The starting design was a 124-residue nanobody (VHH) against an archaeal mannose-6-phosphate isomerase type II C-terminal domain-containing protein. All structures and binding outcomes here came from prediction, and nothing was measured experimentally.

Target: MEIKKPKIVEKPWGREIWLAHEGEYAGKILEIKKDEQSSLQYHEIKKESMYVLEGTMKIITEDGSEHILNAGDSITILPGEVHRLYAIEDLRIIEVSTPELDDVVRLEDKYGRAQNQ

Starting nanobody: QVQLVESGGGLVQAGGSLRLSCAASRRTDNIIWMAWFRQAPGKEREFVAKIINKSGVTTYGDSVKGRFTISRDKGKNTVYLQMDSLKPEDTAVYYCAALVVELYGGTVVLDYYWGQGTQVTVSS

This is the structural model for those sequences.
């Protein structure tokens, strides 16, 4: 049994609170400020599910379609599925996933993280 | 701009095996995944198997899991579908597909490419 405080990772759009990062699974809370967004991205290995705790999320999928998720809605994203998250209101999401937390391929990023810096 | 060419289809008895190949005509570095789909007469196109280009992670449709194996060559320009324990219901045209990332004027565009298809017929 291990009792500890979660790791907090600051992001240009808000922050992540790493609830668990174990060999078999990971869990995070994402806090995304209103009108901020993730990169357009996909994962090579990581499978993840997200649940909206608070606020309203827009997800943009690989065909350009937009989907609105409200508090209580969930989505599962498989490896290779291109997606972008957008916060319509201040947004809190639980993410559960396989443990590959550094597995992200950024195709397009408002904050310049997709380019070689 | 990617051309996909399938081969290896044909007639086979139930319980038999076939190996399909799909060759991509160009660089594979902007391919996110390659996949197989199939379409039987009068049915909608059905997902069969997918392989993520860089990681090699595979996913299968429920109807083929445990019988079919998707793989790729070392150069990652050719994808294979090993089909074992074939059944008459596996009879279909099999299509190779790829999801490709393109850059146009700094804008990311995601394009699907499809092969012409190869016929697989499984007889009793």

Numbering runs sequentially along each chain, not by an antibody scheme. The nanobody's CDR1 sat against the target's Tyr42 and Gly80, CDR2 covered the loop residues Glu44, Ile45 and Pro79, and CDR3 reached Glu62, Val82 and the strand residue Leu107. Each candidate was made from, and compared with, the best design so far: the incumbent. Changes were always in the nanobody.

## Candidate 1: Ser55 to Leu, Val101 to Leu

Ser55 in CDR2 lay against the target's Glu44 and hydrogen-bonded to its backbone, while Val101 in CDR3 touched the target's Leu107. With leucine at both, predicted binding was far weaker, and no reliable pose emerged. Leucine has no hydroxyl to offer a backbone, which may have mattered, though either change could have been responsible.

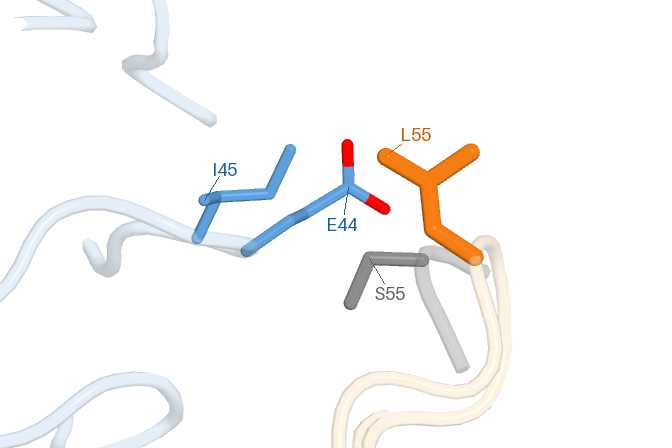
Ser55 to Leu near the target's Glu44 and Ile45, with the old side chain gray, the new one orange and target residues blue. Only one of the repeated predictions is pictured each time, with dashes for its possible hydrogen bonds; a bond that most other predictions lack is treated as absent in the text.

## Candidate 2: Ile32 to Asn

Ile32 in CDR1 rested on the target's Tyr42 and Gly80. This change alone was predicted to weaken binding greatly, leaving the nanobody's placement uncertain. An aromatic ring and a glycine make a surface suited to hydrocarbon, and a polar amide probably covered it poorly.

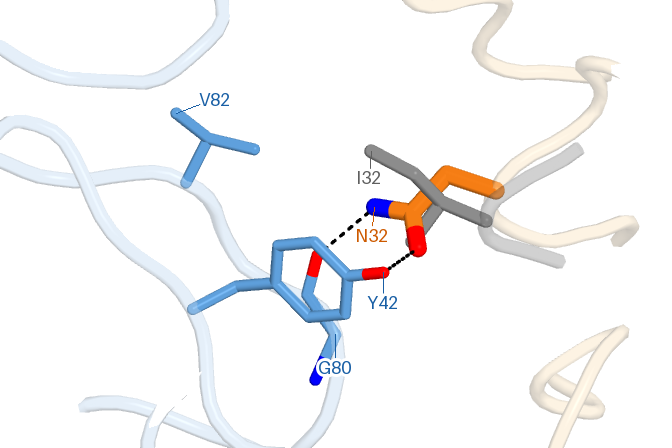
Ile32 to Asn beside the target's Tyr42, Gly80 and Val82.

## Candidate 3: Ile32 to Val, Leu99 to Val

These changes shortened Ile32, over the target's Tyr42 and Gly80, and CDR3's Leu99, which only grazed the target's Glu62 and Gly80. The candidate was a much poorer predicted binder, with no dependable pose. Trimming two side chains near Gly80 may have left that patch underfilled.

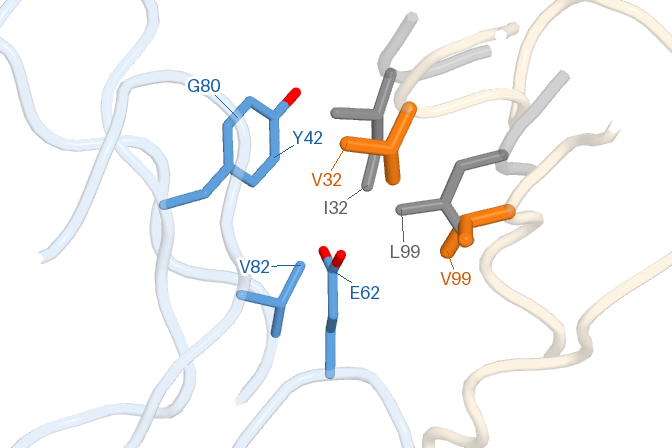
Ile32 to Val and Leu99 to Val, with the target's Tyr42, Glu62, Gly80 and Val82.

## Candidate 4: Leu99 to Phe, Leu110 to Val

Leu99 brushed the target's Glu62 and Gly80, and Leu110, also in CDR3, leaned on Glu62 and Val82. The modelled interaction got much weaker, and the arrangement of the complex was unclear. The ring may have been too bulky, or the valine too short.

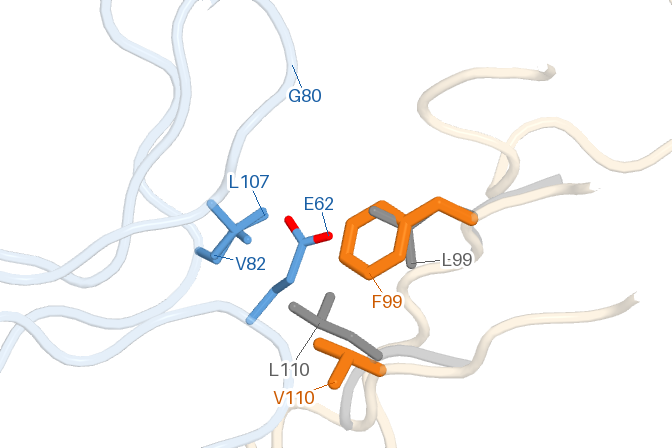
Leu99 to Phe and Leu110 to Val among the target's Glu62, Gly80, Val82 and Leu107.

## Candidate 5: Ile52 to Ala, Ser55 to Ile, Val108 to Trp

In CDR2, Ile52 touched the target's Glu44 and Pro79, and Ser55 bonded to the Glu44 backbone. CDR3's Val108 met the target's Leu107. This combination was expected to be a far weaker binder and gave no trustworthy pose. Lost packing, a missing hydroxyl and crowding by tryptophan were all plausible causes.

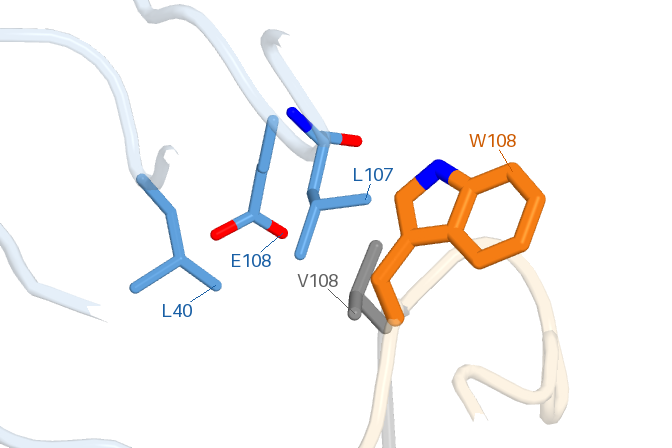
Val108 to Trp, laid onto the incumbent's pose, near the target's Leu40, Leu107 and Glu108.

## Candidate 6: Ile52 to Val

Ile52, against the target's Glu44 and Pro79, lost one methylene group. The candidate was predicted to bind more tightly and became the incumbent. Val52 touched the same residues, so the contacts did not explain the gain. Perhaps the smaller branched side chain sat more easily between the target's loops.

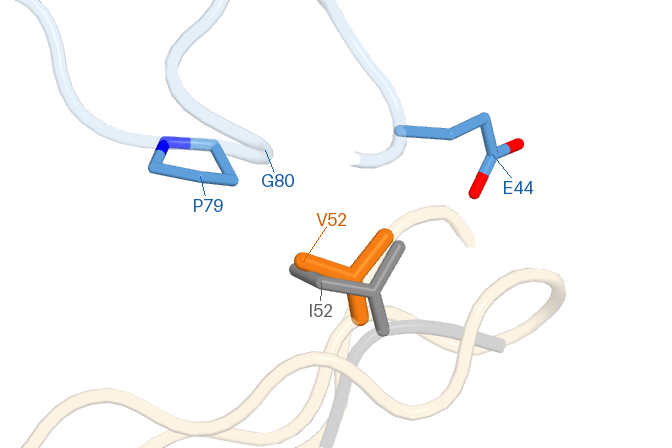
Ile52 to Val beside the target's Glu44, Pro79 and Gly80.

## Candidate 7: Lys54 to Phe, Val101 to Phe

Lys54 in CDR2 lay along the target's Glu44, and Val101 against its Leu107. The two phenylalanines were predicted to weaken binding. Both kept those partners, and the nanobody's Val108 also reached the target's Glu108, so no lost contact accounted for the result. A large nonpolar ring may have been a poor neighbour for acidic Glu44, or too bulky at 101.

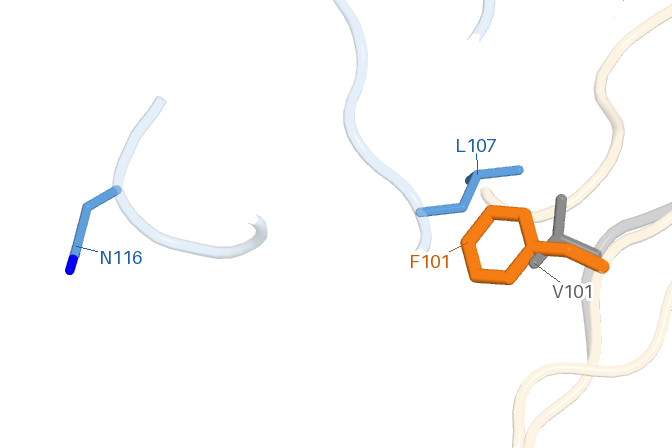
Val101 to Phe with the target's Leu107 and Asn116.

## Candidate 8: Ile32 to Val, Leu99 to Met

Ile32 covered the target's Tyr42 and Gly80, and in this incumbent Leu99 pressed against Glu62. The modelled interaction got weaker. Val32 kept Tyr42 but no longer reached Gly80, while Met99 only skimmed Glu62 and Val82. Looser packing was a reasonable explanation, though the changes could not be separated.

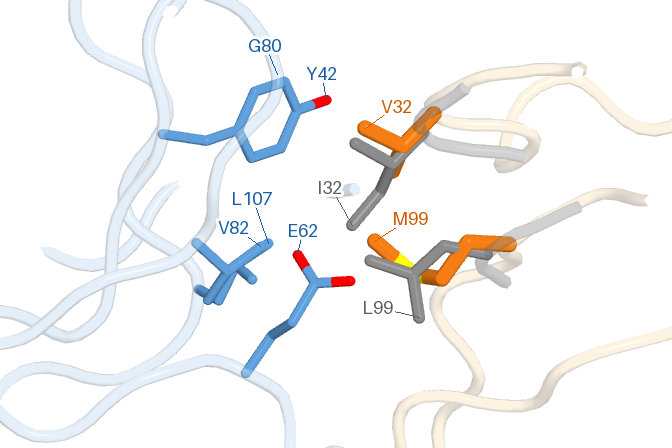
Ile32 to Val and Leu99 to Met, with the target's Tyr42, Glu62, Gly80, Val82 and Leu107.

## Candidate 9: Leu110 to Ile

Leu110, which contacted the target's Glu62 and Val82, was exchanged for its isomer. Predicted binding stayed about the same, and the incumbent remained. Ile110 held Val82 but not Glu62, suggesting that either shape supplied enough nonpolar surface here.

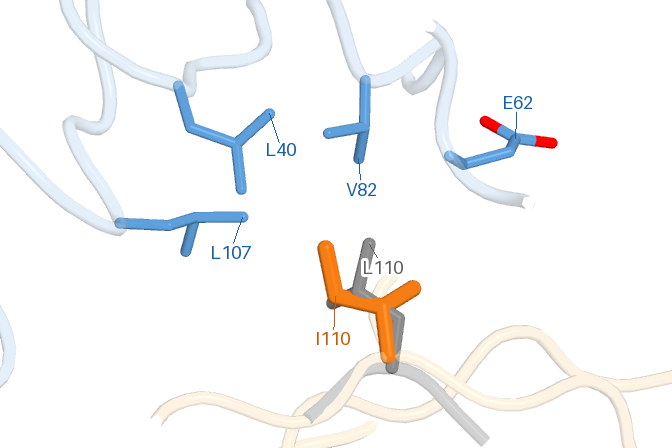
Leu110 to Ile among the target's Leu40, Glu62, Val82 and Leu107.

## Candidate 10: Lys50 to Arg, Leu110 to Ile

CDR2's Lys50 had hydrogen-bonded to the backbone of the target's Pro79 at the start, but now only grazed Pro79 and Glu81. Leu110 still lay on Glu62 and Val82. The pair gave a better predicted binder, and both changes were carried forward.

Arg50 formed a salt bridge with the target's Glu81, Ile110 touched Glu62, Val82 and Leu107, and the nanobody's Trp33 gained a hydrogen bond to the Gly80 backbone. Since Ile110 alone had made little difference, arginine was the likely source of the gain, alone or together with it. Its long reach and flat guanidinium group suit pairing with a carboxylate.

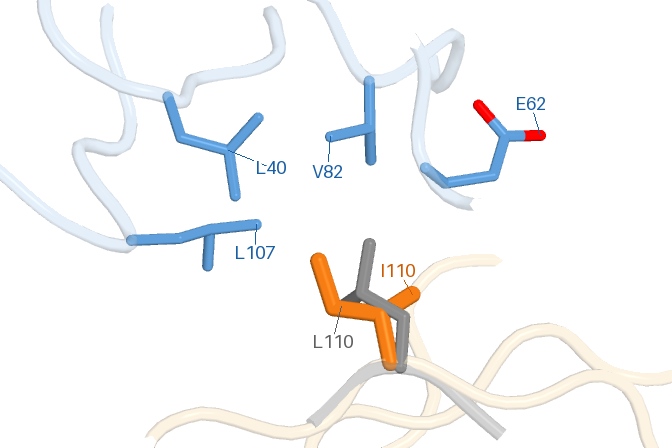
Leu110 to Ile with the target's Leu40, Glu62, Val82 and Leu107.

## Candidate 11: Val57 to Glu, Val108 to Arg, Ile110 to Tyr

CDR2's Val57 sat on the target's Ile45 and Pro79, Val108 on Leu107, and Ile110 on Glu62, Val82 and Leu107. Predicted binding became far weaker, without a credible pose. Putting charges and a large ring against mostly nonpolar partners probably disrupted the packing, but no single change could be blamed.

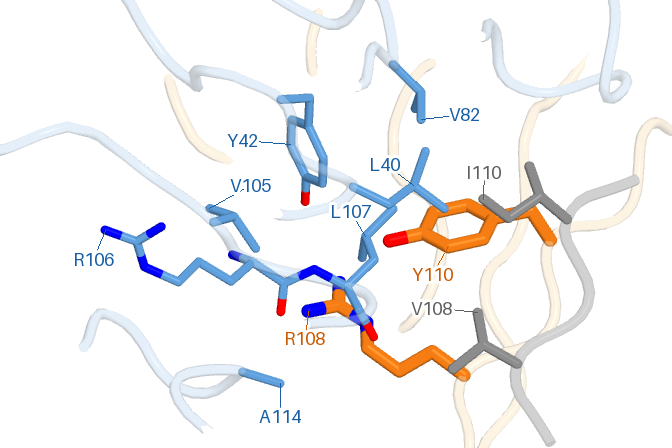
Ile110 to Tyr and Val108 to Arg, laid onto the incumbent's pose, near target residues including Leu40, Tyr42, Val82 and Leu107.

## Candidate 12: Trp33 to Asn, Ile110 to His

Trp33 in CDR1 both covered the target's Gly80 and bonded to its backbone, while Ile110 touched Glu62, Val82 and Leu107. The candidate was expected to be a much weaker binder.

Asn33 kept the hydrogen bond, but neither it nor Ile32 packed against Gly80 any longer. His110 contacted the target's Leu40, Glu62 and Val82 and bonded to the backbone of Thr61 and Glu62. The nanobody's Arg50 gained a salt bridge to Glu62, and its Thr59 met the target's Leu78 and Pro79. These additions apparently could not repay the lost cover over Gly80 or the cost of burying a polar histidine.

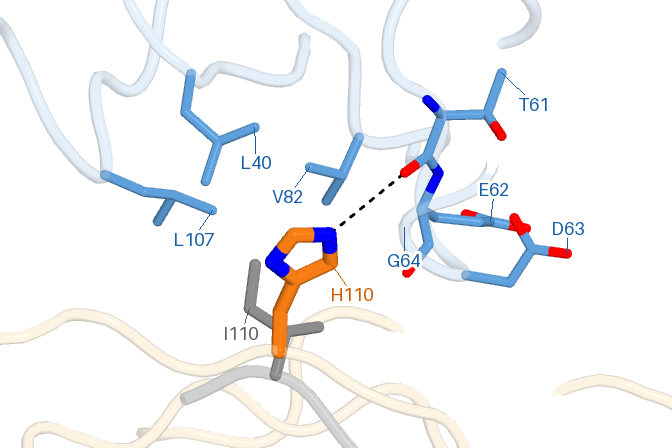
Ile110 to His with target residues including Leu40, Thr61, Glu62 and Val82.

## Candidate 13: Thr28 to Asp, Val101 to Pro, Tyr112 to Lys

Thr28 in CDR1 had no lasting target contact, Val101 touched the target's Leu107, and CDR3's Tyr112 lay against Glu62 and hydrogen-bonded to it. Together the changes were predicted to strengthen binding, and all three entered the incumbent.

Asp28 made no lasting contact either, Pro101 kept Leu107, and Lys112 formed a salt bridge with Glu62. The charge pair may have helped, as might proline stiffening the loop, but neither was tested alone.

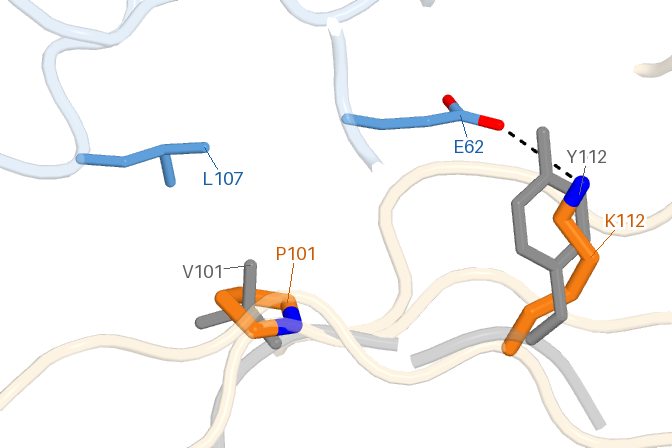
Tyr112 to Lys and Val101 to Pro, with the target's Glu62 and Leu107.

## Candidate 14: Ile32 to Asn, Leu99 to Ile

Ile32 still rested on the target's Tyr42 and Gly80, and Leu99 on Glu62. The result was a far poorer predicted binder whose position could not be assigned reliably. This echoed candidate 2, so Asn32 may have been sufficient cause, leaving the effect of Ile99 unknown.

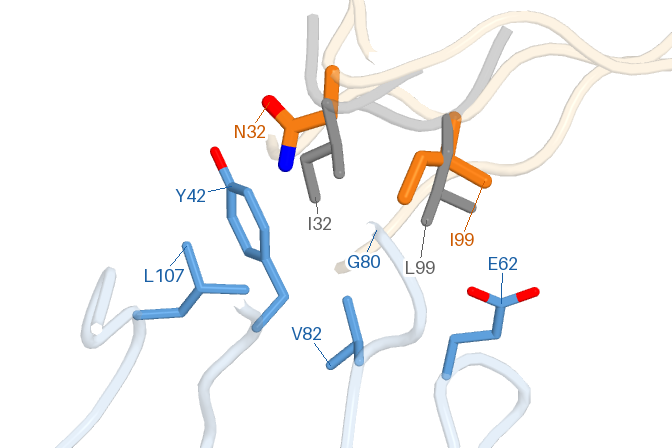
Ile32 to Asn and Leu99 to Ile near the target's Tyr42, Glu62, Gly80, Val82 and Leu107.

## Candidate 15: Tyr104 to Ile

Tyr104 in CDR3 had no persistent contact with the target. The modelled interaction was essentially unchanged, and the change was not kept. Ile104 also stayed clear, consistent with a position outside the interface.

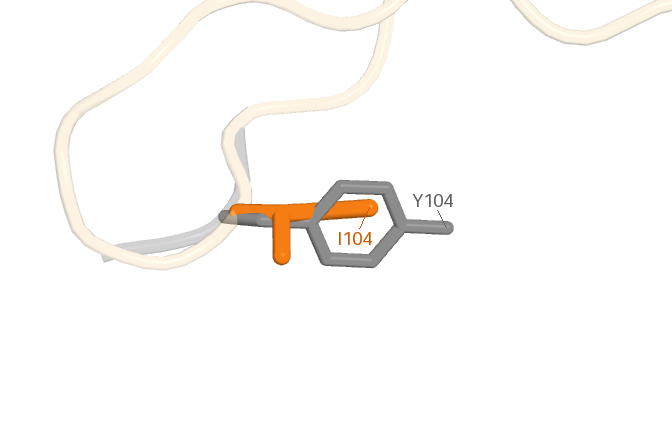
Tyr104 to Ile, with no target residue close enough to draw.

## Candidate 16: Lys54 to Asn

Lys54 lay against the target's Glu44. With asparagine there, the nanobody was predicted to bind about as tightly, so the incumbent stayed. Asn54 kept the packing and added a hydrogen bond to Glu44, and Val108 reached the target's Glu108. However, the backbone of Ser55 lost its own bond to Glu44, so gains and losses may have cancelled.

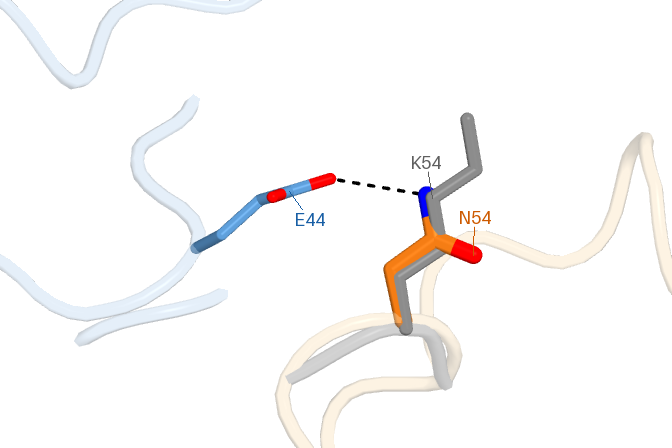
Lys54 to Asn next to the target's Glu44.

## Candidate 17: Val52 to Ile, Lys54 to Gly, Lys112 to Asn

Val52 touched the target's Glu44 and Pro79, Lys54 lay on Glu44, and Lys112 paired with Glu62. The modelled interaction got far weaker.

Ile52 kept the same partners and Gly54 bonded to Glu44 through its backbone, but Asn112 made no lasting contact. Arg50 also lost its salt bridge to Glu81, and Ile32 came off Gly80. Losing both charge pairs while undoing candidate 6 could explain the drop, though each change's share was unknown.

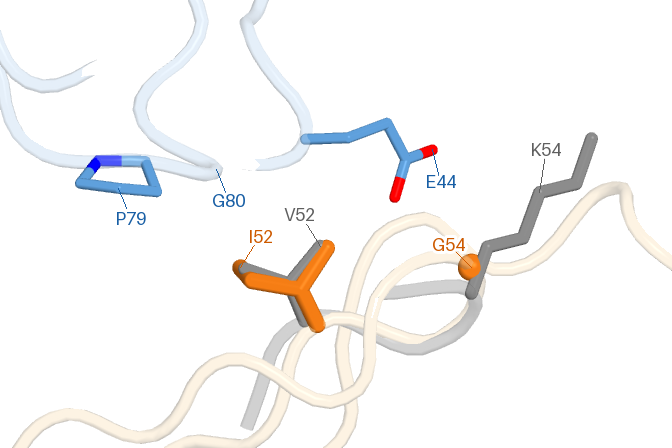
Val52 to Ile and Lys54 to Gly, with the target's Glu44, Pro79 and Gly80.

## The overall best and the target's preferences

The best design was candidate 13, carrying Thr28 to Asp, Lys50 to Arg, Ile52 to Val, Val101 to Pro, Leu110 to Ile and Tyr112 to Lys. It was predicted to bind far more tightly than the start, with a confidently modelled interface.

Final nanobody: QVQLVESGGGLVQAGGSLRLSCAASRRDDNIIWMAWFRQAPGKEREFVARIVNKSGVTTYGDSVKGRFTISRDKGKNTVYLQMDSLKPEDTAVYYCAALVPELYGGTVVIDKYWGQGTQVTVSS

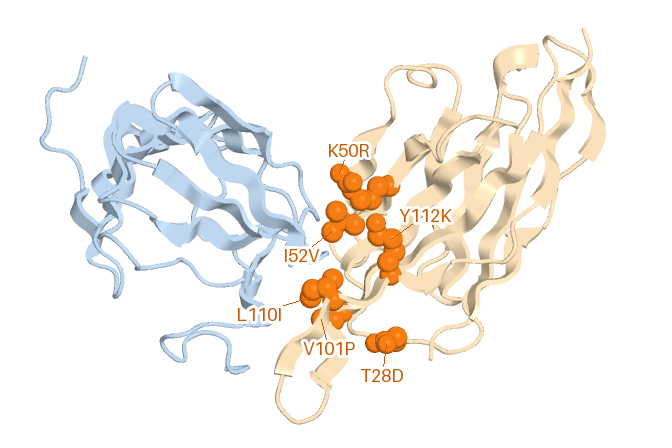
The whole final complex, with the target pale blue, the nanobody pale orange and side chains that differ from the start as orange spheres.

The predictions favored nonpolar cover over the target's Tyr42 and Gly80, supplied by the nanobody's Ile32 and Trp33. They favored positive partners for two target glutamates: Arg50 for Glu81 and, less certainly, Lys112 for Glu62. Around the target's Glu44, Ile45 and Pro79, the best design used compact Val52 and Val57 with hydrogen-bonding Ser55, while lysine or asparagine served at 54. In CDR3, it placed modest nonpolar side chains on the target: Pro101 and Val108 on Leu107, Leu99 on Glu62, and Ile110 on Leu40 and Glu62, with leucine comparable at 110 when tested.

The clearest thing to avoid was polar asparagine at 32. Shrinking 32 or 33, removing the hydroxyl at 55, charging 57 or 108, and putting aromatic rings into the CDR3 packing positions were also disfavored, though only in combination with other changes.